Side-chain edits in a minibinder against a bacterial MnmC-like protein

The surface this binder covers runs from a group of beta strands, across neighbouring loops, to the end of the target chain. The target is a bacterial MnmC-like methyltransferase domain-containing protein, possibly just one domain of it.

Target sequence: MKRELVKTADGSTTIYLPEWNEHYHSSHGALQEAQHVFIKHGLNPKSGDYLTIFEMGFGTGLNALLTYFASEKRNQYIHYIGLEAFPPSAEEIEGMNYTSFTRDEEAVEVFKKMHQVEWNVAREISEHFVLEKVGKQIQELEMGKETIDLCYYDAFGPRVQPELWTPEIFQKIYDWLSPGGVLVTYCAKGQVKRDLKSVGFEVTSLPGPPGKREMTKAVKKLF

Starting minibinder, 90 residues: MKYNLPDDLSVVEKHELLEQFNIIEQQAEVIKEAEKLRKEGFEKIKNNATLDDKEKAYEFVEKFYQEAKDKLSESIKEYVEKAIKILEAR

Predicted structure:
Amino acid sequence: MKRELVKTADGSTTIYLPEWNEHYHSSHGALQEAQHVFIKHGLNPKSGDYLTIFEMGFGTGLNALLTYFASEKRNQYIHYIGLEAFPPSAEEIEGMNYTSFTRDEEAVEVFKKMHQVEWNVAREISEHFVLEKVGKQIQELEMGKETIDLCYYDAFGPRVQPELWTPEIFQKIYDWLSPGGVLVTYCAKGQVKRDLKSVGFEVTSLPGPPGKREMTKAVKKLF
Amino acid sequence: MKYNLPDDLSVVEKHELLEQFNIIEQQAEVIKEAEKLRKEGFEKIKNNATLDDKEKAYEFVEKFYQEAKDKLSESIKEYVEKAIKILEAR
């Protein structure tokens, strides 16, 4: 596998994984989507030294991995809470081919550690990054009000899982978000935007990642 | 890091405390915005040539500000108490 280091306009270095994108059609689109939706429009605008991030749909942990390296470069301390209704079995984790996601040895080691830590307990990944994988359905999850700074809403779309894209679910997340807190999602469906507005979010349509016209950003105002 | 934390905290304990302090700072930012809105409300009342009872209008703005501030002060107290409990459980 090959990897490329790419300099950004500000002179910093980031990791681009072209061969990883070629090995997975959905992985290629998933990486570009995650970089655009969750990192560029979610994490990067947040200037705080400490962030609590909630992910609806932990999945493979790709967003957590990207957040780990992006936050490290920015000297941010992260508590990452990844919700997954159907955690993978120990056999599935052991059979996972980490090299199909990245060639960077450090990234592979971090990724392995993220999958090896216990579920339902906050665990150290590094001094700056604590991961808490939660094996529940969102309907069963309770968290403190105004404790989350940023939400990555990365569940399967409303066509596949309509029960996850309802005002009731969005109200829970709204209540958990701090004033000024942000939700970002790839989904741009009109009804989803209306439902987010209905629970109190200020909703903005933004340019989408490659292959999509739009994405959604929802902000909980200070008042 | 802007906080001086005890040296013997685990990474997870450190993050739990930082989380409480982050929430407290966000509530303080909300209070700061409420103070700005109070000031703007006072200026609008002062500059309203047709308002008959400015003293009642000032009292109304001040009452809303104090109620919002009292609610936020109770919220901050809750998160301070959580931070203390984390330290005491060690």

All structures and outcomes here are computational, with each verdict resting on a prediction of the interface and none on an experiment.

At the start, the binder's first helix makes most of the contacts, reaching from around target Tyr50 and Tyr77 to target Phe223. Each candidate is made from the best design so far, the incumbent, and compared with it. Edits carry forward only when a candidate becomes the incumbent.

1. Q: Would N22L be expected to make this binder worse or better at binding the target? A: Worse, by prediction. Binder Asn22 rests against target Tyr50 and hydrogen-bonds to target Asp149. Leucine is similar in size but has no polar group to offer the aspartate, which may be the cost. The candidate cannot be placed reliably on the target, so its own contacts are unknown.

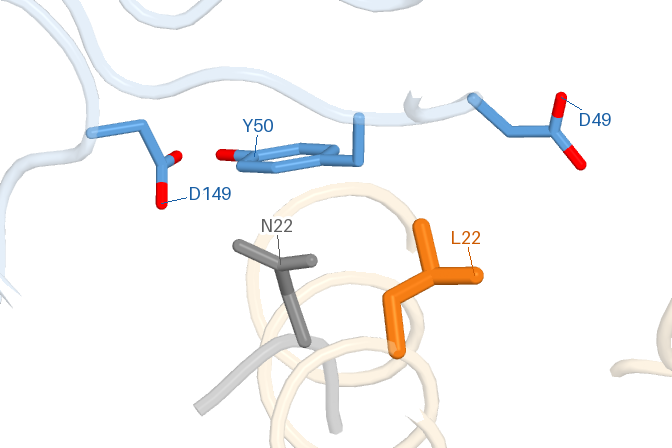
N22L, with the old side chain in gray, the new one in orange, and target Asp49, Tyr50 and Asp149 in blue. Dashes in these pictures mark polar contacts in a single prediction; only those that persist from model to model count as bonds in the text.

2. Q: Where does V11R+E19L+E33Q belong: stronger binder, weaker binder, or no change? A: Weaker binder, as modelled. In the incumbent, binder Val11 lies against target Glu124 and Glu127, binder Glu19 touches target Tyr50 and hydrogen-bonds to target His79, and binder Glu33 meets target Leu222 and Phe223. No dependable arrangement emerges for the candidate, and the loss cannot be divided among its edits.

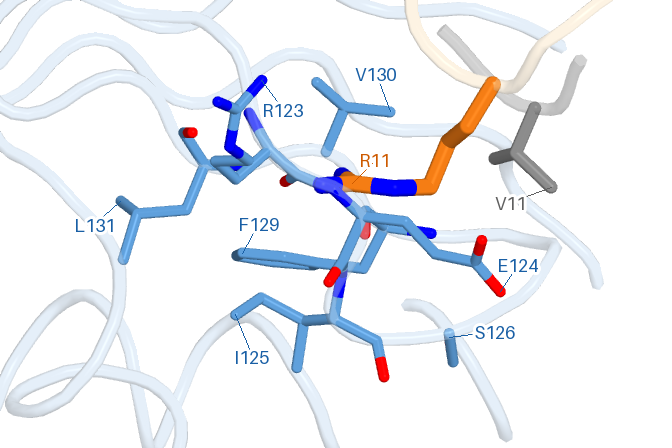
V11R, with the candidate laid onto the earlier design's pose, near target Arg123, Glu124, Ser126 and Val130.

3. Q: With Q27R, would the binder hold the target more firmly? A: Yes, far more firmly in the prediction. Binder Gln27 hydrogen-bonds to target Glu146, whereas Arg27 bonds to that residue's backbone. A long, positively charged side chain plausibly suits this acidic loop. The gain comes even though binder Val30 loses touch with target Pro179. This candidate becomes the incumbent.

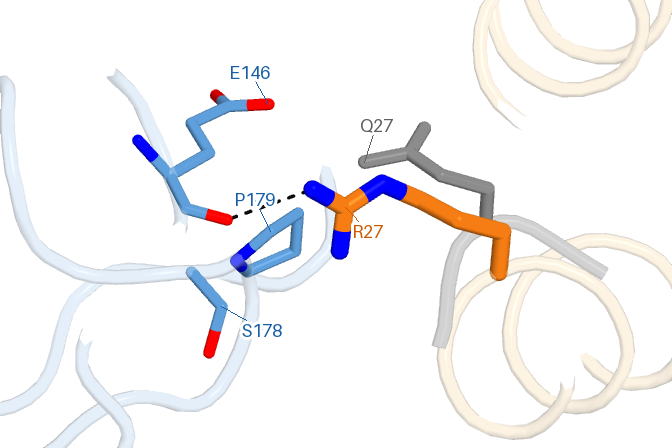
Q27R beside target Glu146, Ser178 and Pro179.

4. Q: Hypothetically, would R27Q+D53T+K54M make binding worse or better? A: Far worse, as computed. The candidate gives up binder Arg27 and its bond to the backbone of target Glu146, and its placement is uncertain. Binder Asp53, in a loop, and Lys54, in the second helix, have no lasting contact with the target. Given candidate 3, the return to glutamine is the likely cause, though the other edits may contribute.

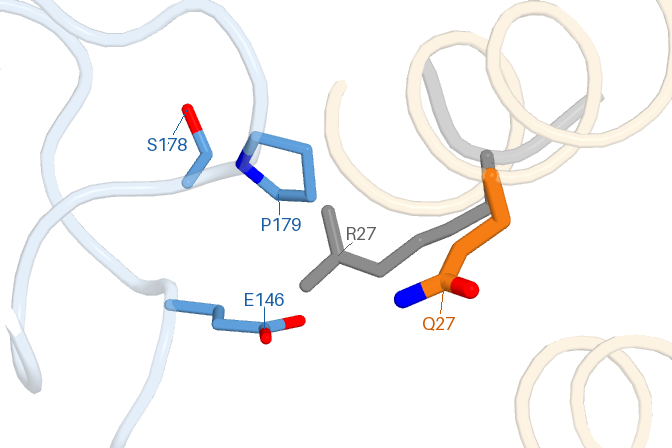
R27Q beside target Glu146, Ser178 and Pro179.

5. Q: Which bin fits Q26H: stronger binder, weaker binder, or no change? A: Essentially no change is predicted. In the incumbent, binder Gln26 hydrogen-bonds to the backbone of target Pro179, in a loop. His26 keeps that bond and also leans on the proline, so its compact polar ring appears to stand in for the amide. The incumbent stays, with Gln26.

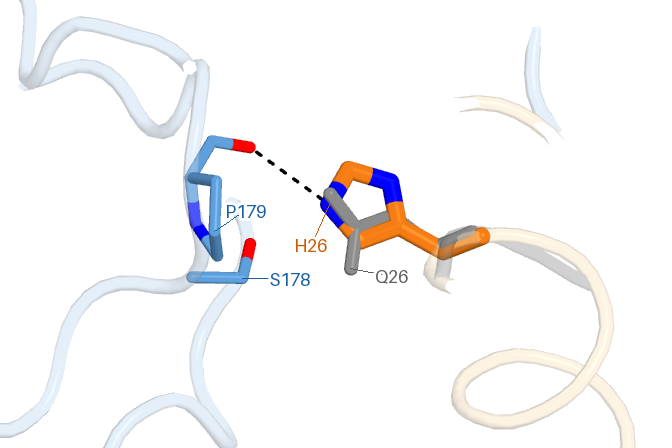
Q26H next to target Ser178 and Pro179.

6. Q: Would Q26F give the binder a firmer hold? A: No, the modelled hold is much less firm. Binder Phe26 lies against target Pro179 and Leu222 but cannot make glutamine's hydrogen bond. Farther away, binder Lys14 loses its contacts with target Tyr77, and binder His15 loses its backbone hydrogen bond to target Tyr50. Accommodating the bulky ring may shift the whole helix.

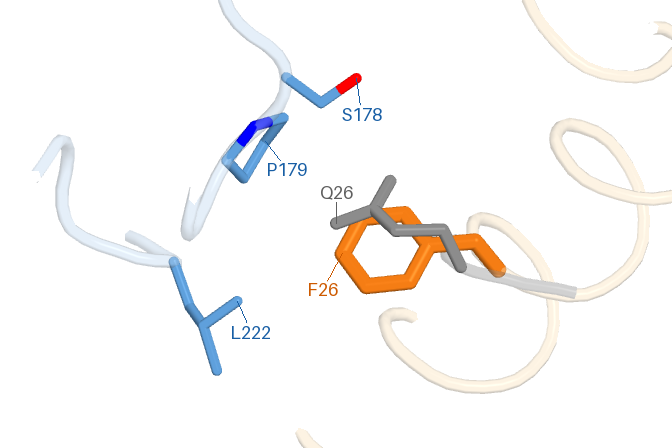
Q26F with target Ser178, Pro179 and Leu222.

7. Q: Would Q26Y leave the binder worse or better at binding? A: Far worse, by prediction. Binder Tyr26 has a hydroxyl, but it lies much farther out than the glutamine amide that bonds to target Pro179. No trustworthy complex is available to inspect. Taken with phenylalanine and histidine, the result suggests that this position tolerates a small polar ring but not a large aromatic one.

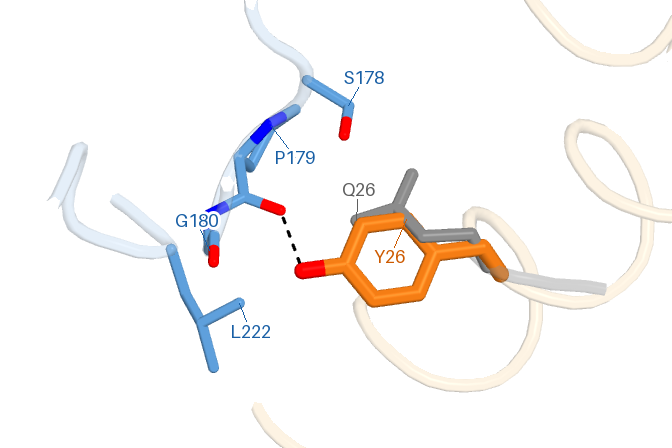
Q26Y with target Ser178, Pro179, Gly180 and Leu222.

8. Q: Does K71I sort as stronger binder, weaker binder, or no change? A: Weaker binder, as computed. Binder Lys71, on the second helix, only grazes target Glu146, and Ile71 makes no consistent target contact. Removing a positive charge near the acidic loop may matter, although so faint a contact explains little by itself.

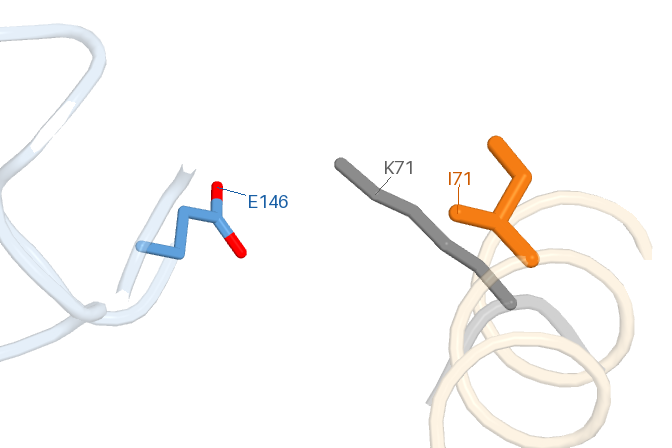
K71I near target Glu146.

9. Q: With L18V in place, would the binder grip more firmly? A: No, it is predicted to grip far less firmly. Binder Leu18 sits against target Tyr50 and Tyr77, an aromatic patch on the strands. Valine is shorter, and its branching next to the backbone is less suited to a helix. Either feature could hurt, but the candidate's position on the target is unresolved.

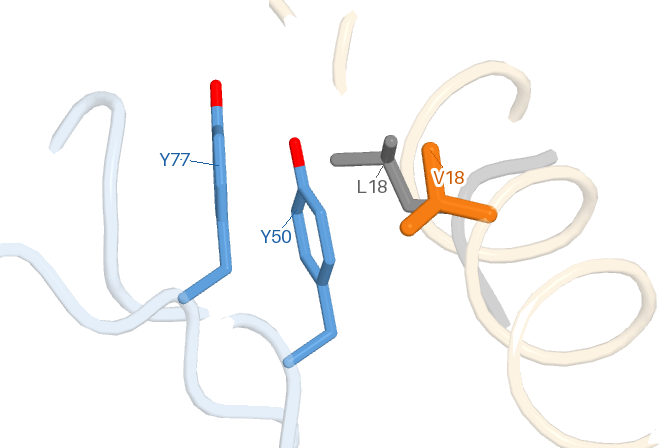
L18V facing target Tyr50 and Tyr77.

10. Q: Hypothetically, is binding worse or better with L18V+E19A+A34R? A: Far worse, as modelled. In the incumbent, binder Leu18 and Glu19 both touch target Tyr50, while binder Ala34 touches target Phe223. The candidate has no reliable binding arrangement. L18V alone already produces a large drop, so this result says little about the other two edits.

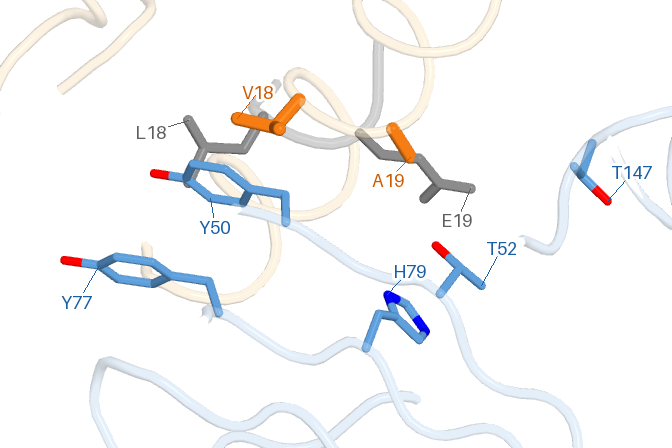
L18V and E19A among target Tyr50, Thr52, Tyr77 and His79.

11. Q: Is A34V a case of stronger binder, weaker binder, or no change? A: Weaker binder, in the prediction. Like alanine, binder Val34 contacts target Phe223, but binder Val30 and Glu33 lose that ring while binder Tyr65 gains it. The hydrogen bond from binder Lys14 to target Tyr77 also goes. The extra bulk seems to nudge the target's phenylalanine from its seat on the first helix.

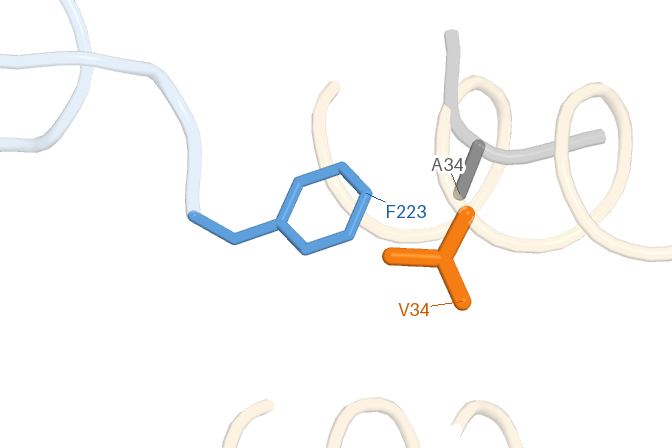
A34V against target Phe223.

12. Q: Would a binder carrying V12F hold on more firmly? A: No, less firmly, as computed. Binder Phe12 keeps valine's contacts with target Ala122, Arg123 and Val130, and binder Val30 regains target Pro179. However, binder His15 loses backbone hydrogen bonds with target Tyr50 and Ile78, and binder Lys14 loses its bond to target Tyr77. The larger side chain may prop this end of the helix away from the strands.

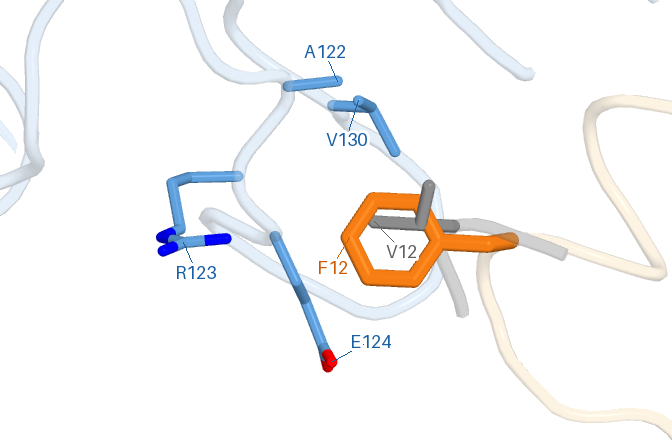
V12F with target Ala122, Arg123, Glu124 and Val130.

13. Q: Would L18I make for worse or better binding? A: Far worse, by prediction. Isoleucine matches binder Leu18 in size and hydrophobicity, yet the candidate finds no convincing placement. Like valine, it branches next to the backbone. Together the two suggest that leucine's shape, or its preference for a helix, is what matters opposite target Tyr50 and Tyr77.

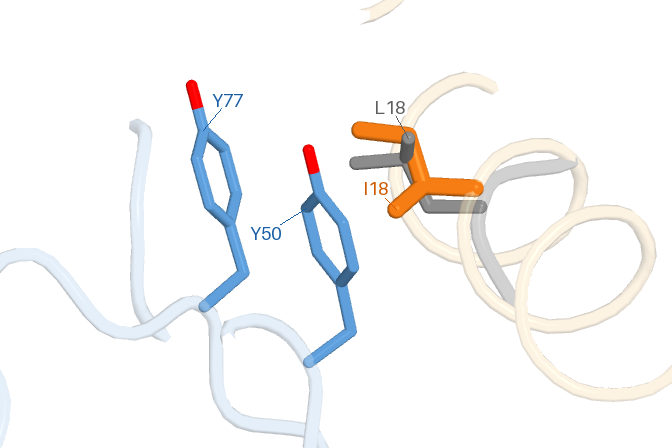
L18I facing target Tyr50 and Tyr77.

14. Q: Where does V12A+E19I+Q26K fall: stronger binder, weaker binder, or no change? A: A much weaker binder, as modelled. The edits shrink binder Val12 beside target Val130, remove the charge of binder Glu19 beside target Tyr50, and replace the amide of binder Gln26 that bonds to target Pro179. With three sites changed and no credible complex, no single edit can be blamed.

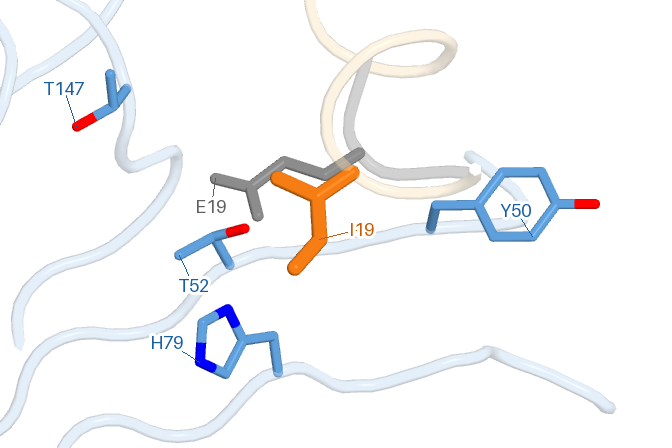
E19I among target Tyr50, Thr52, His79 and Thr147.

15. Q: Would E19P tighten the binder's hold? A: No, the predicted hold is far looser. Binder Glu19 lies within the first helix, against target Tyr50. Proline lacks the backbone hydrogen that helical bonding needs and tends to introduce a kink. Distortion of the main binding helix is a reasonable inference, although the candidate's geometry is too uncertain to confirm it.

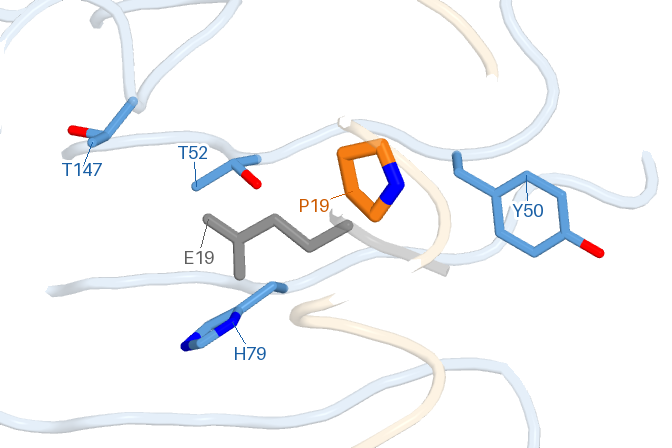
E19P among target Tyr50, Thr52, His79 and Thr147.

16. Q: On its own, would E19L make binding worse or better? A: Worse, as computed. Binder Glu19 rests on target Tyr50, whereas Leu19 only brushes target Thr52. Binder His15 also loses its packing and backbone hydrogen bond with target Tyr50, while binder Asn22 gains a bond to that tyrosine's backbone. Glutamate appears to support the arrangement around this residue better than a nonpolar side chain does.

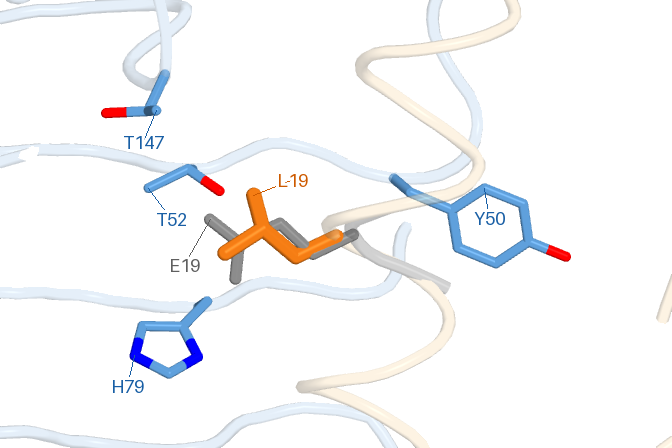
E19L among target Tyr50, Thr52, His79 and Thr147.

17. Q: Which bin takes V30L: stronger binder, weaker binder, or no change? A: Stronger binder, by prediction. Binder Val30 touches only target Phe223, while Leu30 reaches target Pro179, Leu222 and Phe223 together. The longer side chain probably fills the nonpolar space between the loop and the chain's end more completely. This candidate becomes the incumbent, carrying Q27R+V30L.

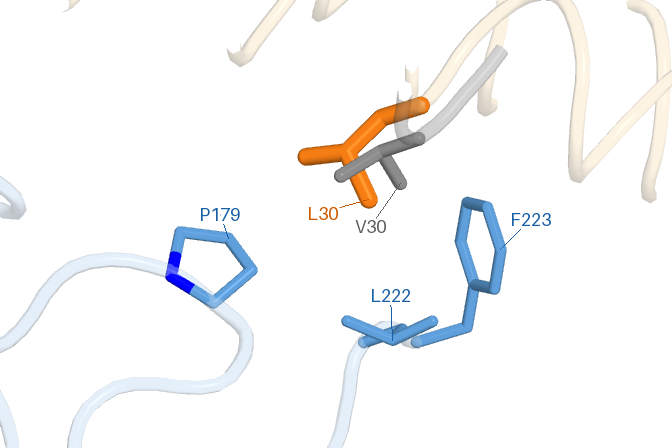
V30L with target Pro179, Leu222 and Phe223.

18. Q: With Q20I+L37R+L72Y, would the binder hold the target more firmly? A: Yes, more firmly, as modelled. Binder Leu72 only skims target Phe223, whereas Tyr72 hydrogen-bonds to target Glu146. Binder Arg37 keeps leucine's contact with target Phe223, and binder position 20 has no steady target contact before or after. Elsewhere, binder His15 gains a hydrogen bond to target Tyr50, binder Glu19 meets target Thr52, and target Phe223 exchanges binder Leu30 for Tyr65. The new bond from Tyr72 may help, but no edit is tested alone. All three carry forward.

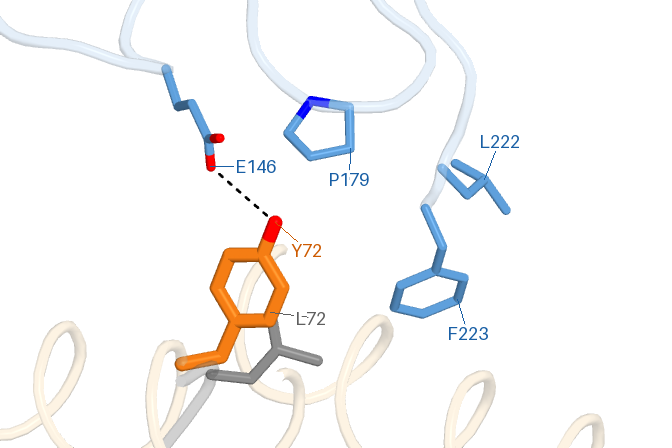
L72Y with target Glu146, Pro179, Leu222 and Phe223.

The best design overall is candidate 18, which carries Q20I+Q27R+V30L+L37R+L72Y. It is predicted to bind far better than the start, and its interface is modelled with confidence.

Final sequence: MKYNLPDDLSVVEKHELLEIFNIIEQRAELIKEAEKRRKEGFEKIKNNATLDDKEKAYEFVEKFYQEAKDKYSESIKEYVEKAIKILEAR

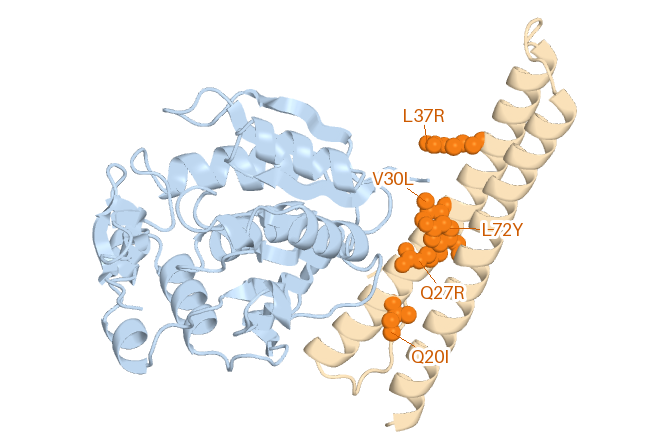
The whole final complex, with the target in pale blue, the binder in pale orange, and side chains that differ from the start as orange spheres.

Along the target's strands, the predictions favor an unbroken helix fitted closely to target Tyr50 and Tyr77. Binder His15, never edited, sits at the centre of the hydrogen bonding there. Around it, the favored binder residues are a modestly sized Val12, Leu18 in preference to valine or isoleucine, and polar Glu19 and Asn22 in preference to leucine.

At the acidic loop around target Glu146, they favor positive charge and hydrogen-bond donors. Binder Arg27 gives the largest single predicted gain, Lys71 is preferred to isoleucine, and Tyr72 has support only as part of a group. Toward target Pro179, Leu222 and Phe223, they favor glutamine or histidine at binder position 26, the longer nonpolar reach of leucine at 30, and a small alanine at 34.

On the binder, the predictions argue against large aromatic rings at positions 12 and 26, branching next to the backbone at 18 and 34, proline at 19, and nonpolar replacements at 19, 22 and 71.